The nanobody covers a mostly helical face of a bacterial DUF86 domain-containing protein. The patch takes in a helical stretch near the N-terminus, the loop after it, and a helical stretch much later in the chain.

Target sequence: MYDKDILNLKSALNALNKIINYFSGYDNADGFYHNQRDFNASMMNFIVIGEMVSRLSDGTVDKYKNVDWYKIRGFRNIIAHNYFGIDAEEVWDIIQNHLPELQIELQKMITSKECVSEESSELDRWR

Starting nanobody: QVQLVESGGGLVQAGGSLRLSCAASGNIHKIIAMGWYRQTPGSQRELVATIYNTKNGFAGNTNYVDSVKGRFTISGDNAKNTVYLQMSSLKPEDTAVYYCNLQLFNDATDDVDYYWGQGTQVTVSS

The predicted pose of the binder on its target:
Amino acid sequence: MYDKDILNLKSALNALNKIINYFSGYDNADGFYHNQRDFNASMMNFIVIGEMVSRLSDGTVDKYKNVDWYKIRGFRNIIAHNYFGIDAEEVWDIIQNHLPELQIELQKMITSKECVSEESSELDRWR
Amino acid sequence: QVQLVESGGGLVQAGGSLRLSCAASGNIHKIIAMGWYRQTPGSQRELVATIYNTKNGFAGNTNYVDSVKGRFTISGDNAKNTVYLQMSSLKPEDTAVYYCNLQLFNDATDDVDYYWGQGTQVTVSS
């Protein structure tokens, strides 16, 4: 059975990294917000993160409690349903202060799941 | 191909200061960010500080974990591909291995490549 959680976590991390790449070029929220191409691309990638997270198994979500999964899903819903009410300073704060921690947590989850899969295969060879 | 060389760690008394340096060398393309992380035995690696490479270079787009705000300052020198962590008012709880992190944008994969230094020990005695 293929672990779909690894694929969804990798897709979420890729989307997060795109946001960071677009964000990193700006010194402040106003500059970022007024570049509609980079800002809108970043918002689309927040939606992708929320979608990939929503597909994670309950086992993964329950195991990694340091991540606020409901805040991630909630922010995706705000973007999807209230796009023109988005506060540029709030988006900037989320990217600057919260995405770096999520980035590391996603990487840890991917690495941990891959290590367990390799260990199981190695044990099977000892039969 | 990409190397990170950390320096500046060591033993210091509580209340003291240290300055960490990390120089990136090799095939350095588009730098997104450089930063510092720390880890104690039995714990997860924790973000300490990040500086982003904006259109103005390593300027003002920085991020710190709450426990170090006001005590640590990250800065950078784009010409040397080097970042610094000025650590002041050090506490015993700052004792950890500090790792340099480099994030490069990879145009071929449309993704970010992560590189880590070997780590430098910081020990703060009471």

Residues are numbered sequentially along each chain, without an antibody scheme. Every structure and every effect on binding here comes from computer prediction, not experiment. Each variant adds two mutations to the template, meaning the best design so far.

## Variant 1: Y52R+V112G

The binder bearing Y52R+V112G is predicted to engage the target far less tightly than the template does. In the template, CDR2's Tyr52 rests on target Phe23 and Ser24, and CDR3's Val112 on target Asn17. The variant has no reliable pose, but putting a charge beside a phenyl ring and deleting a packing side chain could both hurt.

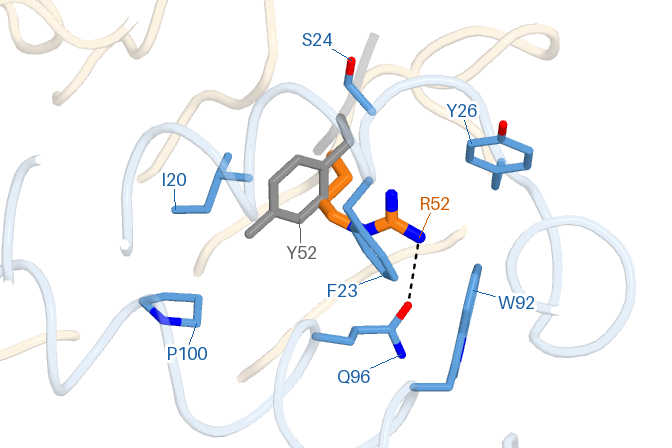
Y52R near target Phe23 and Ser24, with the old side chain gray, the new one orange and target residues blue. Here and below, any dashes link polar atoms that lie close in one sampled model; only those that persist from model to model count as bonds in the text.

## Variant 2: K55N+V112Q

With K55N+V112Q, the template is expected to remain much the better binder. CDR2's Lys55 makes a backbone-to-backbone hydrogen bond with target Gly25, which asparagine could in principle keep, while glutamine makes binder position 112 polar. No dependable pose emerges to show which matters.

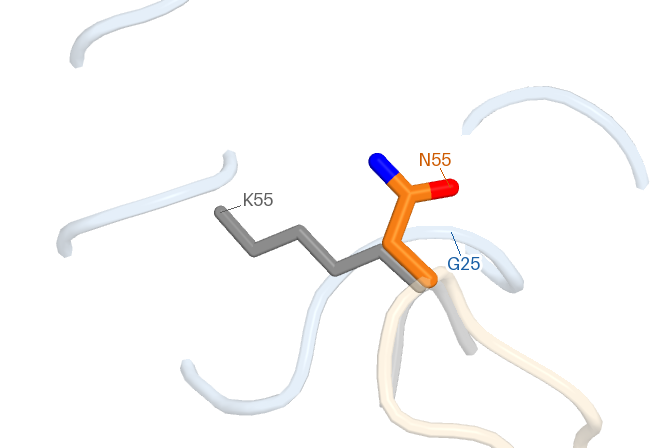
K55N, laid onto the template's pose, beside target Gly25.

## Variant 3: Y52I+N53V

Computed against the template, Y52I+N53V is negative for binding. CDR2's Asn53 only grazes target Ser24, so it has little contact to lose, whereas isoleucine removes the ring lying on target Phe23. The ring is my suspect, though the variant's pose is too uncertain to check.

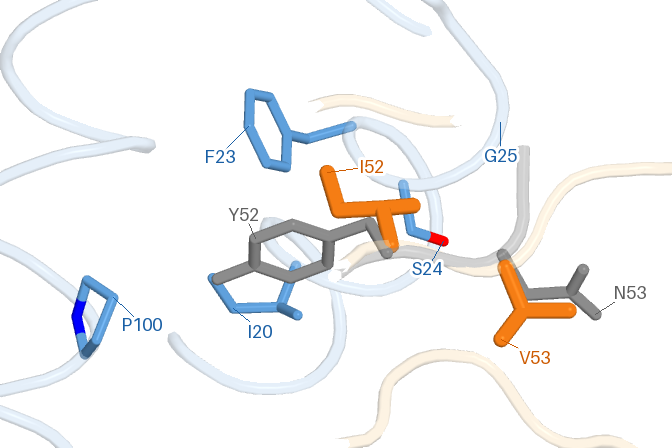
Y52I+N53V, laid onto the template's pose, near target Phe23 and Ser24.

## Variant 4: Y52I+Y114F

In silico, the affinity of Y52I+Y114F falls far below the template's, again without a trustworthy pose. CDR3's Tyr114 hydrogen-bonds to target Asn17 and Gln103, and phenylalanine has no hydroxyl to offer them. That may compound the loss of the binder's ring at 52.

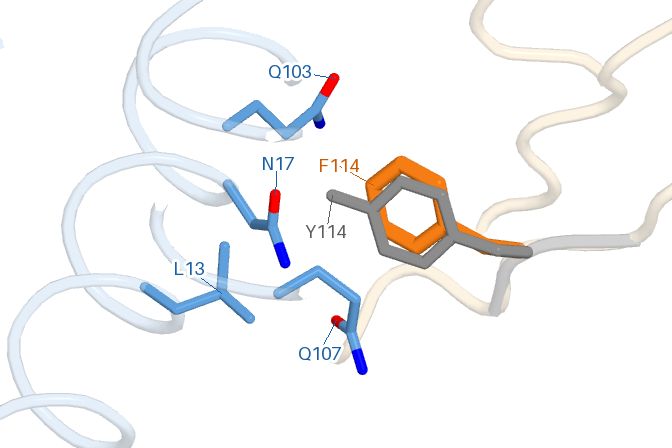
Y114F, laid onto the template's pose, near target Asn17 and Gln103.

## Variant 5: D111E+V112I

The binder bearing D111E+V112I is predicted to engage the target far more tightly, and it becomes the template. In CDR3, Ile112 keeps valine's contact with target Asn17 and also reaches Ile20, a natural hydrophobic partner. Glu111 gives up aspartate's hydrogen bonds to target Asn14 and Asn17, and binder Tyr114 loses its bond to Asn17. Binder Phe105 and Asp110 add packing on target Asn17 and Lys18, respectively. Better packing plausibly outweighs the lost bonds, but neither mutation is tested alone.

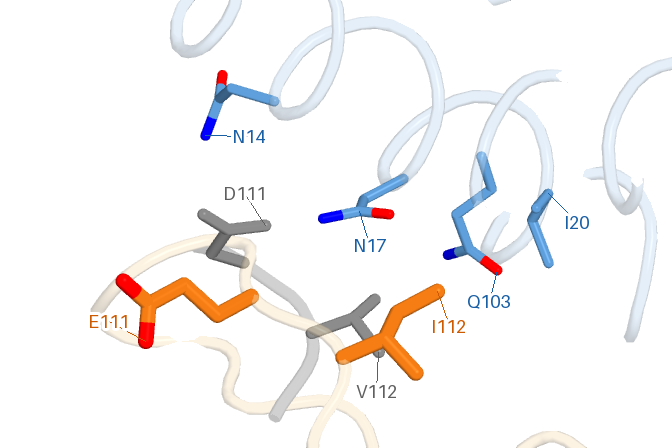
D111E+V112I with target Asn14, Asn17 and Ile20.

## Variant 6: F105W+E111D

With F105W+E111D, the template is expected to be outperformed, so both mutations carry forward. CDR3's Phe105 lies on target Asn17 and Asn21, while the broader Trp105 covers Lys18 and Asn21; an indole suits lysine's long, charged side chain. Going back to Asp111 restores the hydrogen bonds to target Asn14 and Asn17. The framework joins in too, with Tyr37, Arg45 and Leu47 gaining contacts to target Ile104, Lys108 and Pro100, respectively.

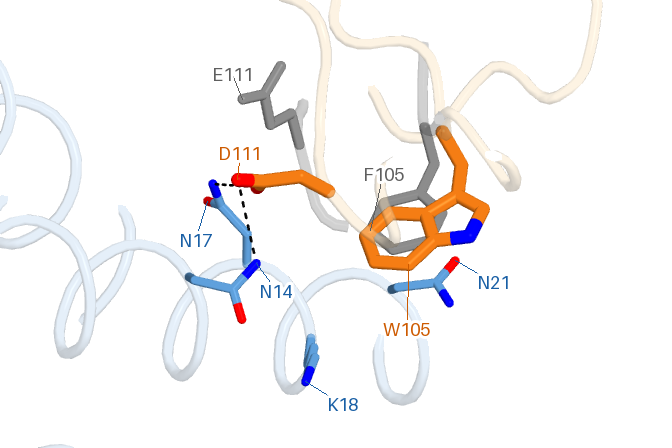
F105W+E111D with target Asn14, Asn17, Lys18 and Asn21.

## Variant 7: W105F+Y114D

Computed against the new template, W105F+Y114D is strongly negative for binding. Binder Tyr114 now hydrogen-bonds to target Asn17, Gln103 and Gln107 and lies against both glutamines. Aspartate, probably too short, holds no lasting contact. Binder Phe105 keeps only target Asn21, so CDR3 gives up contacts at both positions.

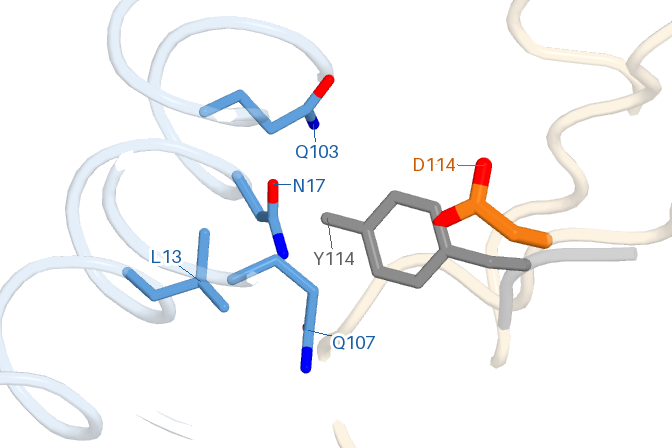
Y114D near target Asn17, Gln103 and Gln107.

## Variant 8: Y52L+I112H

In silico, the affinity of Y52L+I112H declines relative to the template. Binder His112 retains the packing on target Asn17 and Ile20 and even bonds to Asn17's backbone. Binder Leu52 keeps target Phe23 but loses Ser24, and nearby Thr54 lets go of target Gly25, Tyr26 and Asp27, touching Ser24 instead. The disturbed CDR2 may be the cost.

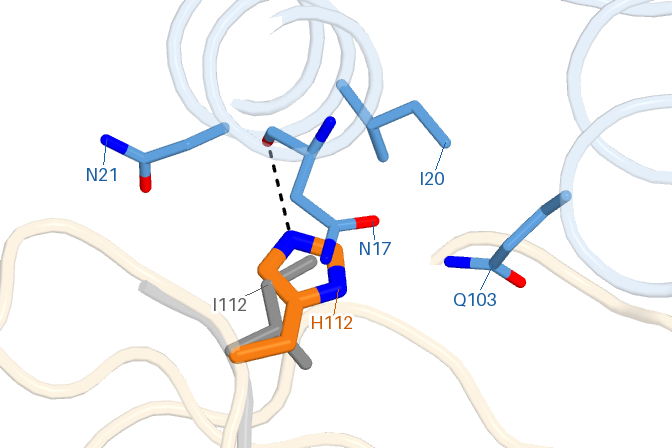
I112H with target Asn17 and Ile20.

## Variant 9: Q103F+Y114R

The binder bearing Q103F+Y114R is predicted to hold the target less tightly than the template does. The binder's CDR3 Gln103 hydrogen-bonds to the target's own Gln103, against which phenylalanine can only pack. Binder Arg114 merely brushes target Gln103 and Ile104, giving up tyrosine's hydrogen bonds. These amides seem to favor well-placed polar partners.

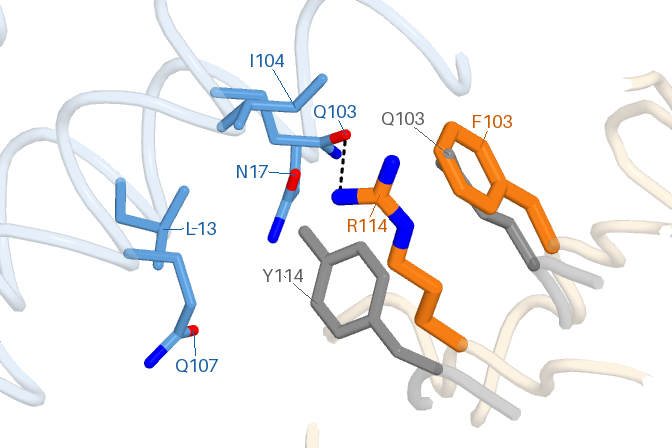
Q103F+Y114R near target Asn17, Gln103, Ile104 and Gln107.

## Variant 10: I32R+D111M

With I32R+D111M, the template is expected to stay far ahead. CDR1's compact Ile32 sits on target Asn21, where arginine may be hard to fit, and methionine cannot replace binder Asp111's hydrogen bonds to target Asn14 and Asn17. With no credible pose, both explanations are guesses.

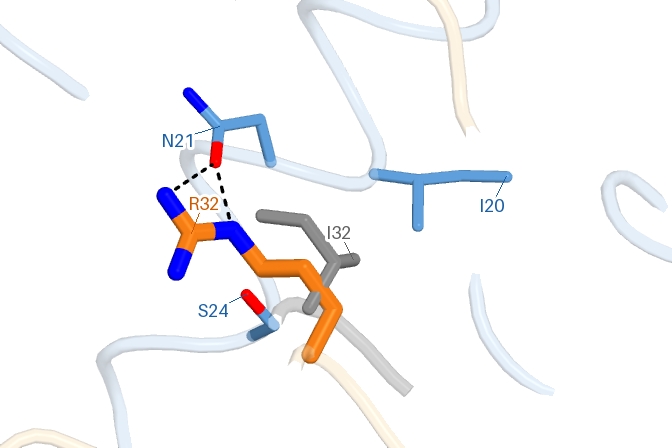
I32R near target Ile20, Asn21 and Ser24.

## Variant 11: I32R+N56F

Computed against the template, I32R+N56F is strongly negative for binding, and its pose is also unresolved. CDR2's Asn56 hydrogen-bonds to target Asp27, which a phenyl side chain cannot do. The repeat casts suspicion on binder Arg32, but each time its partner mutation also removes a hydrogen-bonding group.

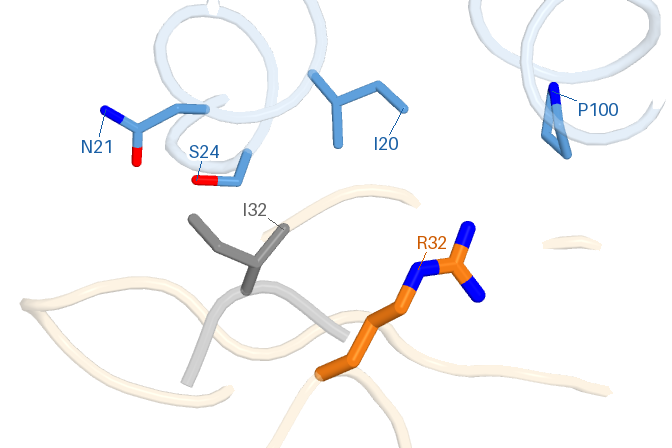
I32R near target Ile20, Asn21, Ser24 and Pro100.

## Variant 12: I32N+T54Y

In silico, the affinity of I32N+T54Y drops sharply, and the nanobody docks differently. Binder Thr54 fits against target Gly25, Tyr26 and Asp27, hydrogen-bonding to the last. Tyr54 instead lies on target Ile20, Phe23, Gln96 and Pro100, bonding to the Ile95 and Gln96 backbone, while binder position 32 moves from target Asn21 to Asn17. Tyrosine may be too bulky for the original site beside the loop.

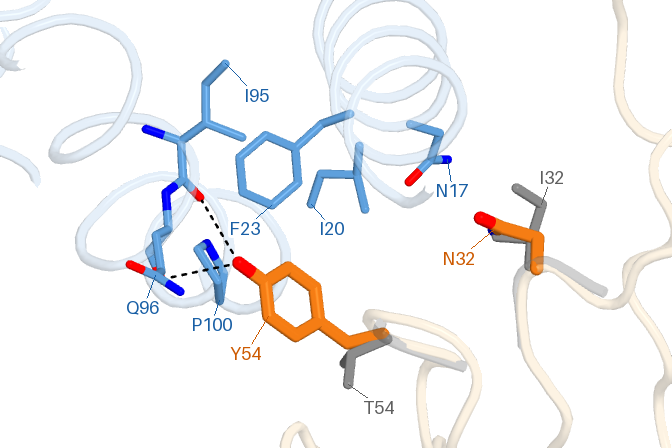
I32N+T54Y, with the old binder laid onto the new pose, near target Asn17, Ile20, Phe23 and Gln96.

## Variant 13: Y52F+K55R

The binder bearing Y52F+K55R is predicted to engage the target more tightly, and it takes over as the template. Binder Phe52 keeps target Phe23 and trades Ser24 for Ile20, a greasier setting that suits a ring without a hydroxyl. Binder Arg55 keeps the backbone pairing with target Gly25, adds another bond to that backbone, and packs on Tyr26. Either change could be responsible, and the gain comes despite lost framework contacts with target Trp92 and Gln96.

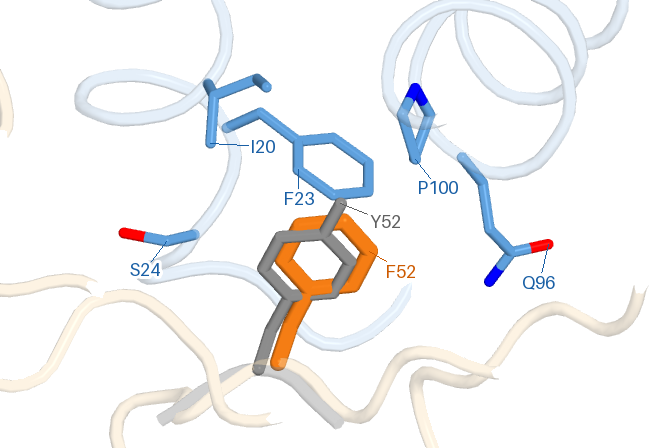
Y52F with target Ile20, Phe23 and Ser24.

## Variant 14: I32V+T54Q

With I32V+T54Q, the template is expected to be roughly matched, so it stays. Binder Val32 touches target Ile20 in place of Asn21 and Ser24, and Gln54 bonds to the backbone of target Asp27 while losing threonine's packing. Binder Arg55 loses its extra hold on target Gly25 and Tyr26 but gains a backbone bond to Asp27, as Asn56 loses its own bond there. The exchanges appear to cancel.

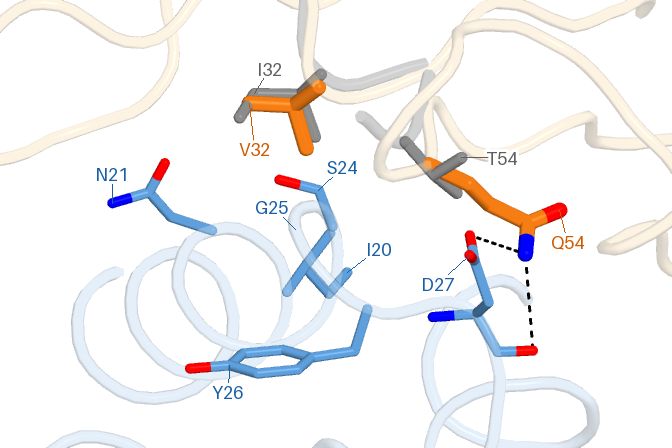
I32V+T54Q with target Ile20, Asn21, Ser24, Tyr26 and Asp27.

## Variant 15: R55H+Q103Y

Computed against the template, R55H+Q103Y is strongly negative for binding. Yet binder His55 keeps arginine's contacts with target Gly25 and Tyr26, and binder Tyr103 still hydrogen-bonds to target Gln103 while adding packing. Binder Leu47 loses target Glu101, but the contacts don't explain so large a drop.

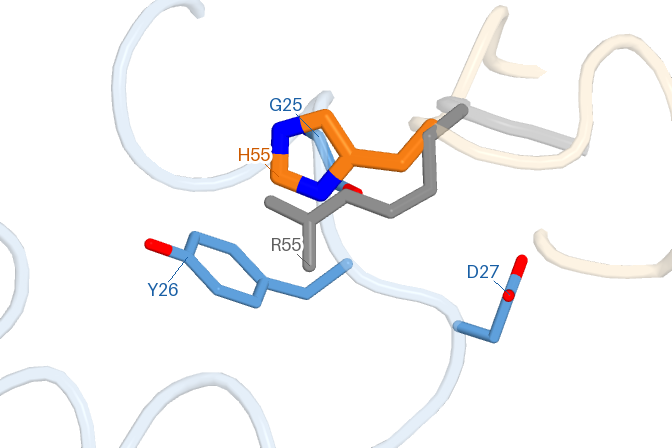
R55H with target Gly25, Tyr26 and Asp27.

## Variant 16: R55K+W105F

In silico, the affinity of R55K+W105F falls well below the template's. Binder Lys55 only skims target Gly25 and Tyr26, losing arginine's hydrogen bonds. Binder Phe105 retains target Asn21, where tryptophan also covers Asn17 and Lys18. Reverting both suggests that at least one of the larger residues matters, without showing which.

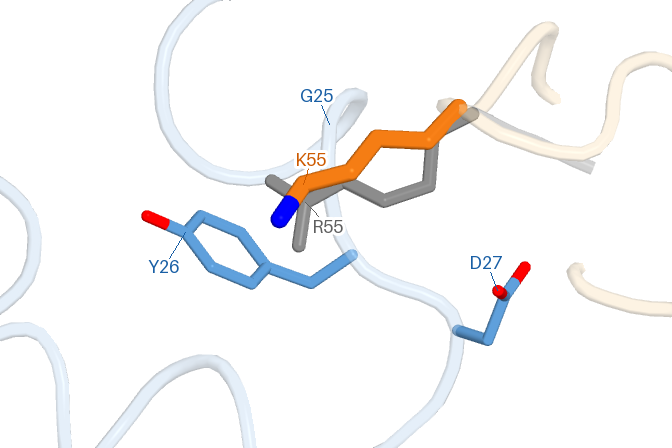
R55K with target Gly25, Tyr26 and Asp27.

## What the target wants

The best design is variant 13, which carries Y52F+K55R+F105W+V112I and is predicted to bind far better than the start, with a confidently modelled interface.

Final nanobody: QVQLVESGGGLVQAGGSLRLSCAASGNIHKIIAMGWYRQTPGSQRELVATIFNTRNGFAGNTNYVDSVKGRFTISGDNAKNTVYLQMSSLKPEDTAVYYCNLQLWNDATDDIDYYWGQGTQVTVSS

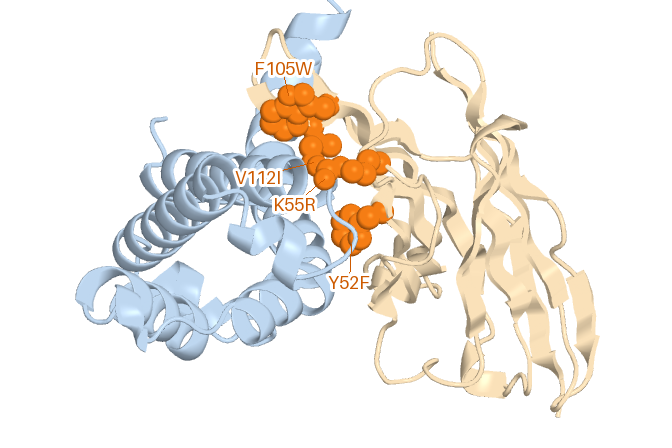
The final complex, with the target pale blue, the binder pale orange and side chains that differ from the start as orange spheres.

Since mutations always come in pairs, preferences at single positions are inferences. In CDR2, the predictions favor an aromatic ring at 52, with phenylalanine against target Ile20 and Phe23. They favor arginine at 55 for the target's Gly25 and Tyr26, and modest polar residues at 54 and 56 for its Asp27. In CDR1, a compact hydrophobe at 32 suits the area around target Ile20 and Asn21.

In CDR3, they favor tryptophan at 105 over target Asn17, Lys18 and Asn21, and isoleucine at 112 against Asn17. Polar partners complete the fit: binder Asp110 for target Lys18, Asp111 for Asn14 and Asn17, Tyr114 for Asn17 and Gln107, and Gln103 for its namesake. Glutamate at 111 also appears tolerable. The framework adds support along the target from Gln96 to Lys108.

The predictions argue against losing the ring at 52, replacing Tyr114, shrinking Trp105, putting arginine at 32, or using glycine or a polar residue at 112. Aromatic residues at 54, 56 and 103 likewise turn up only in variants expected to bind less well.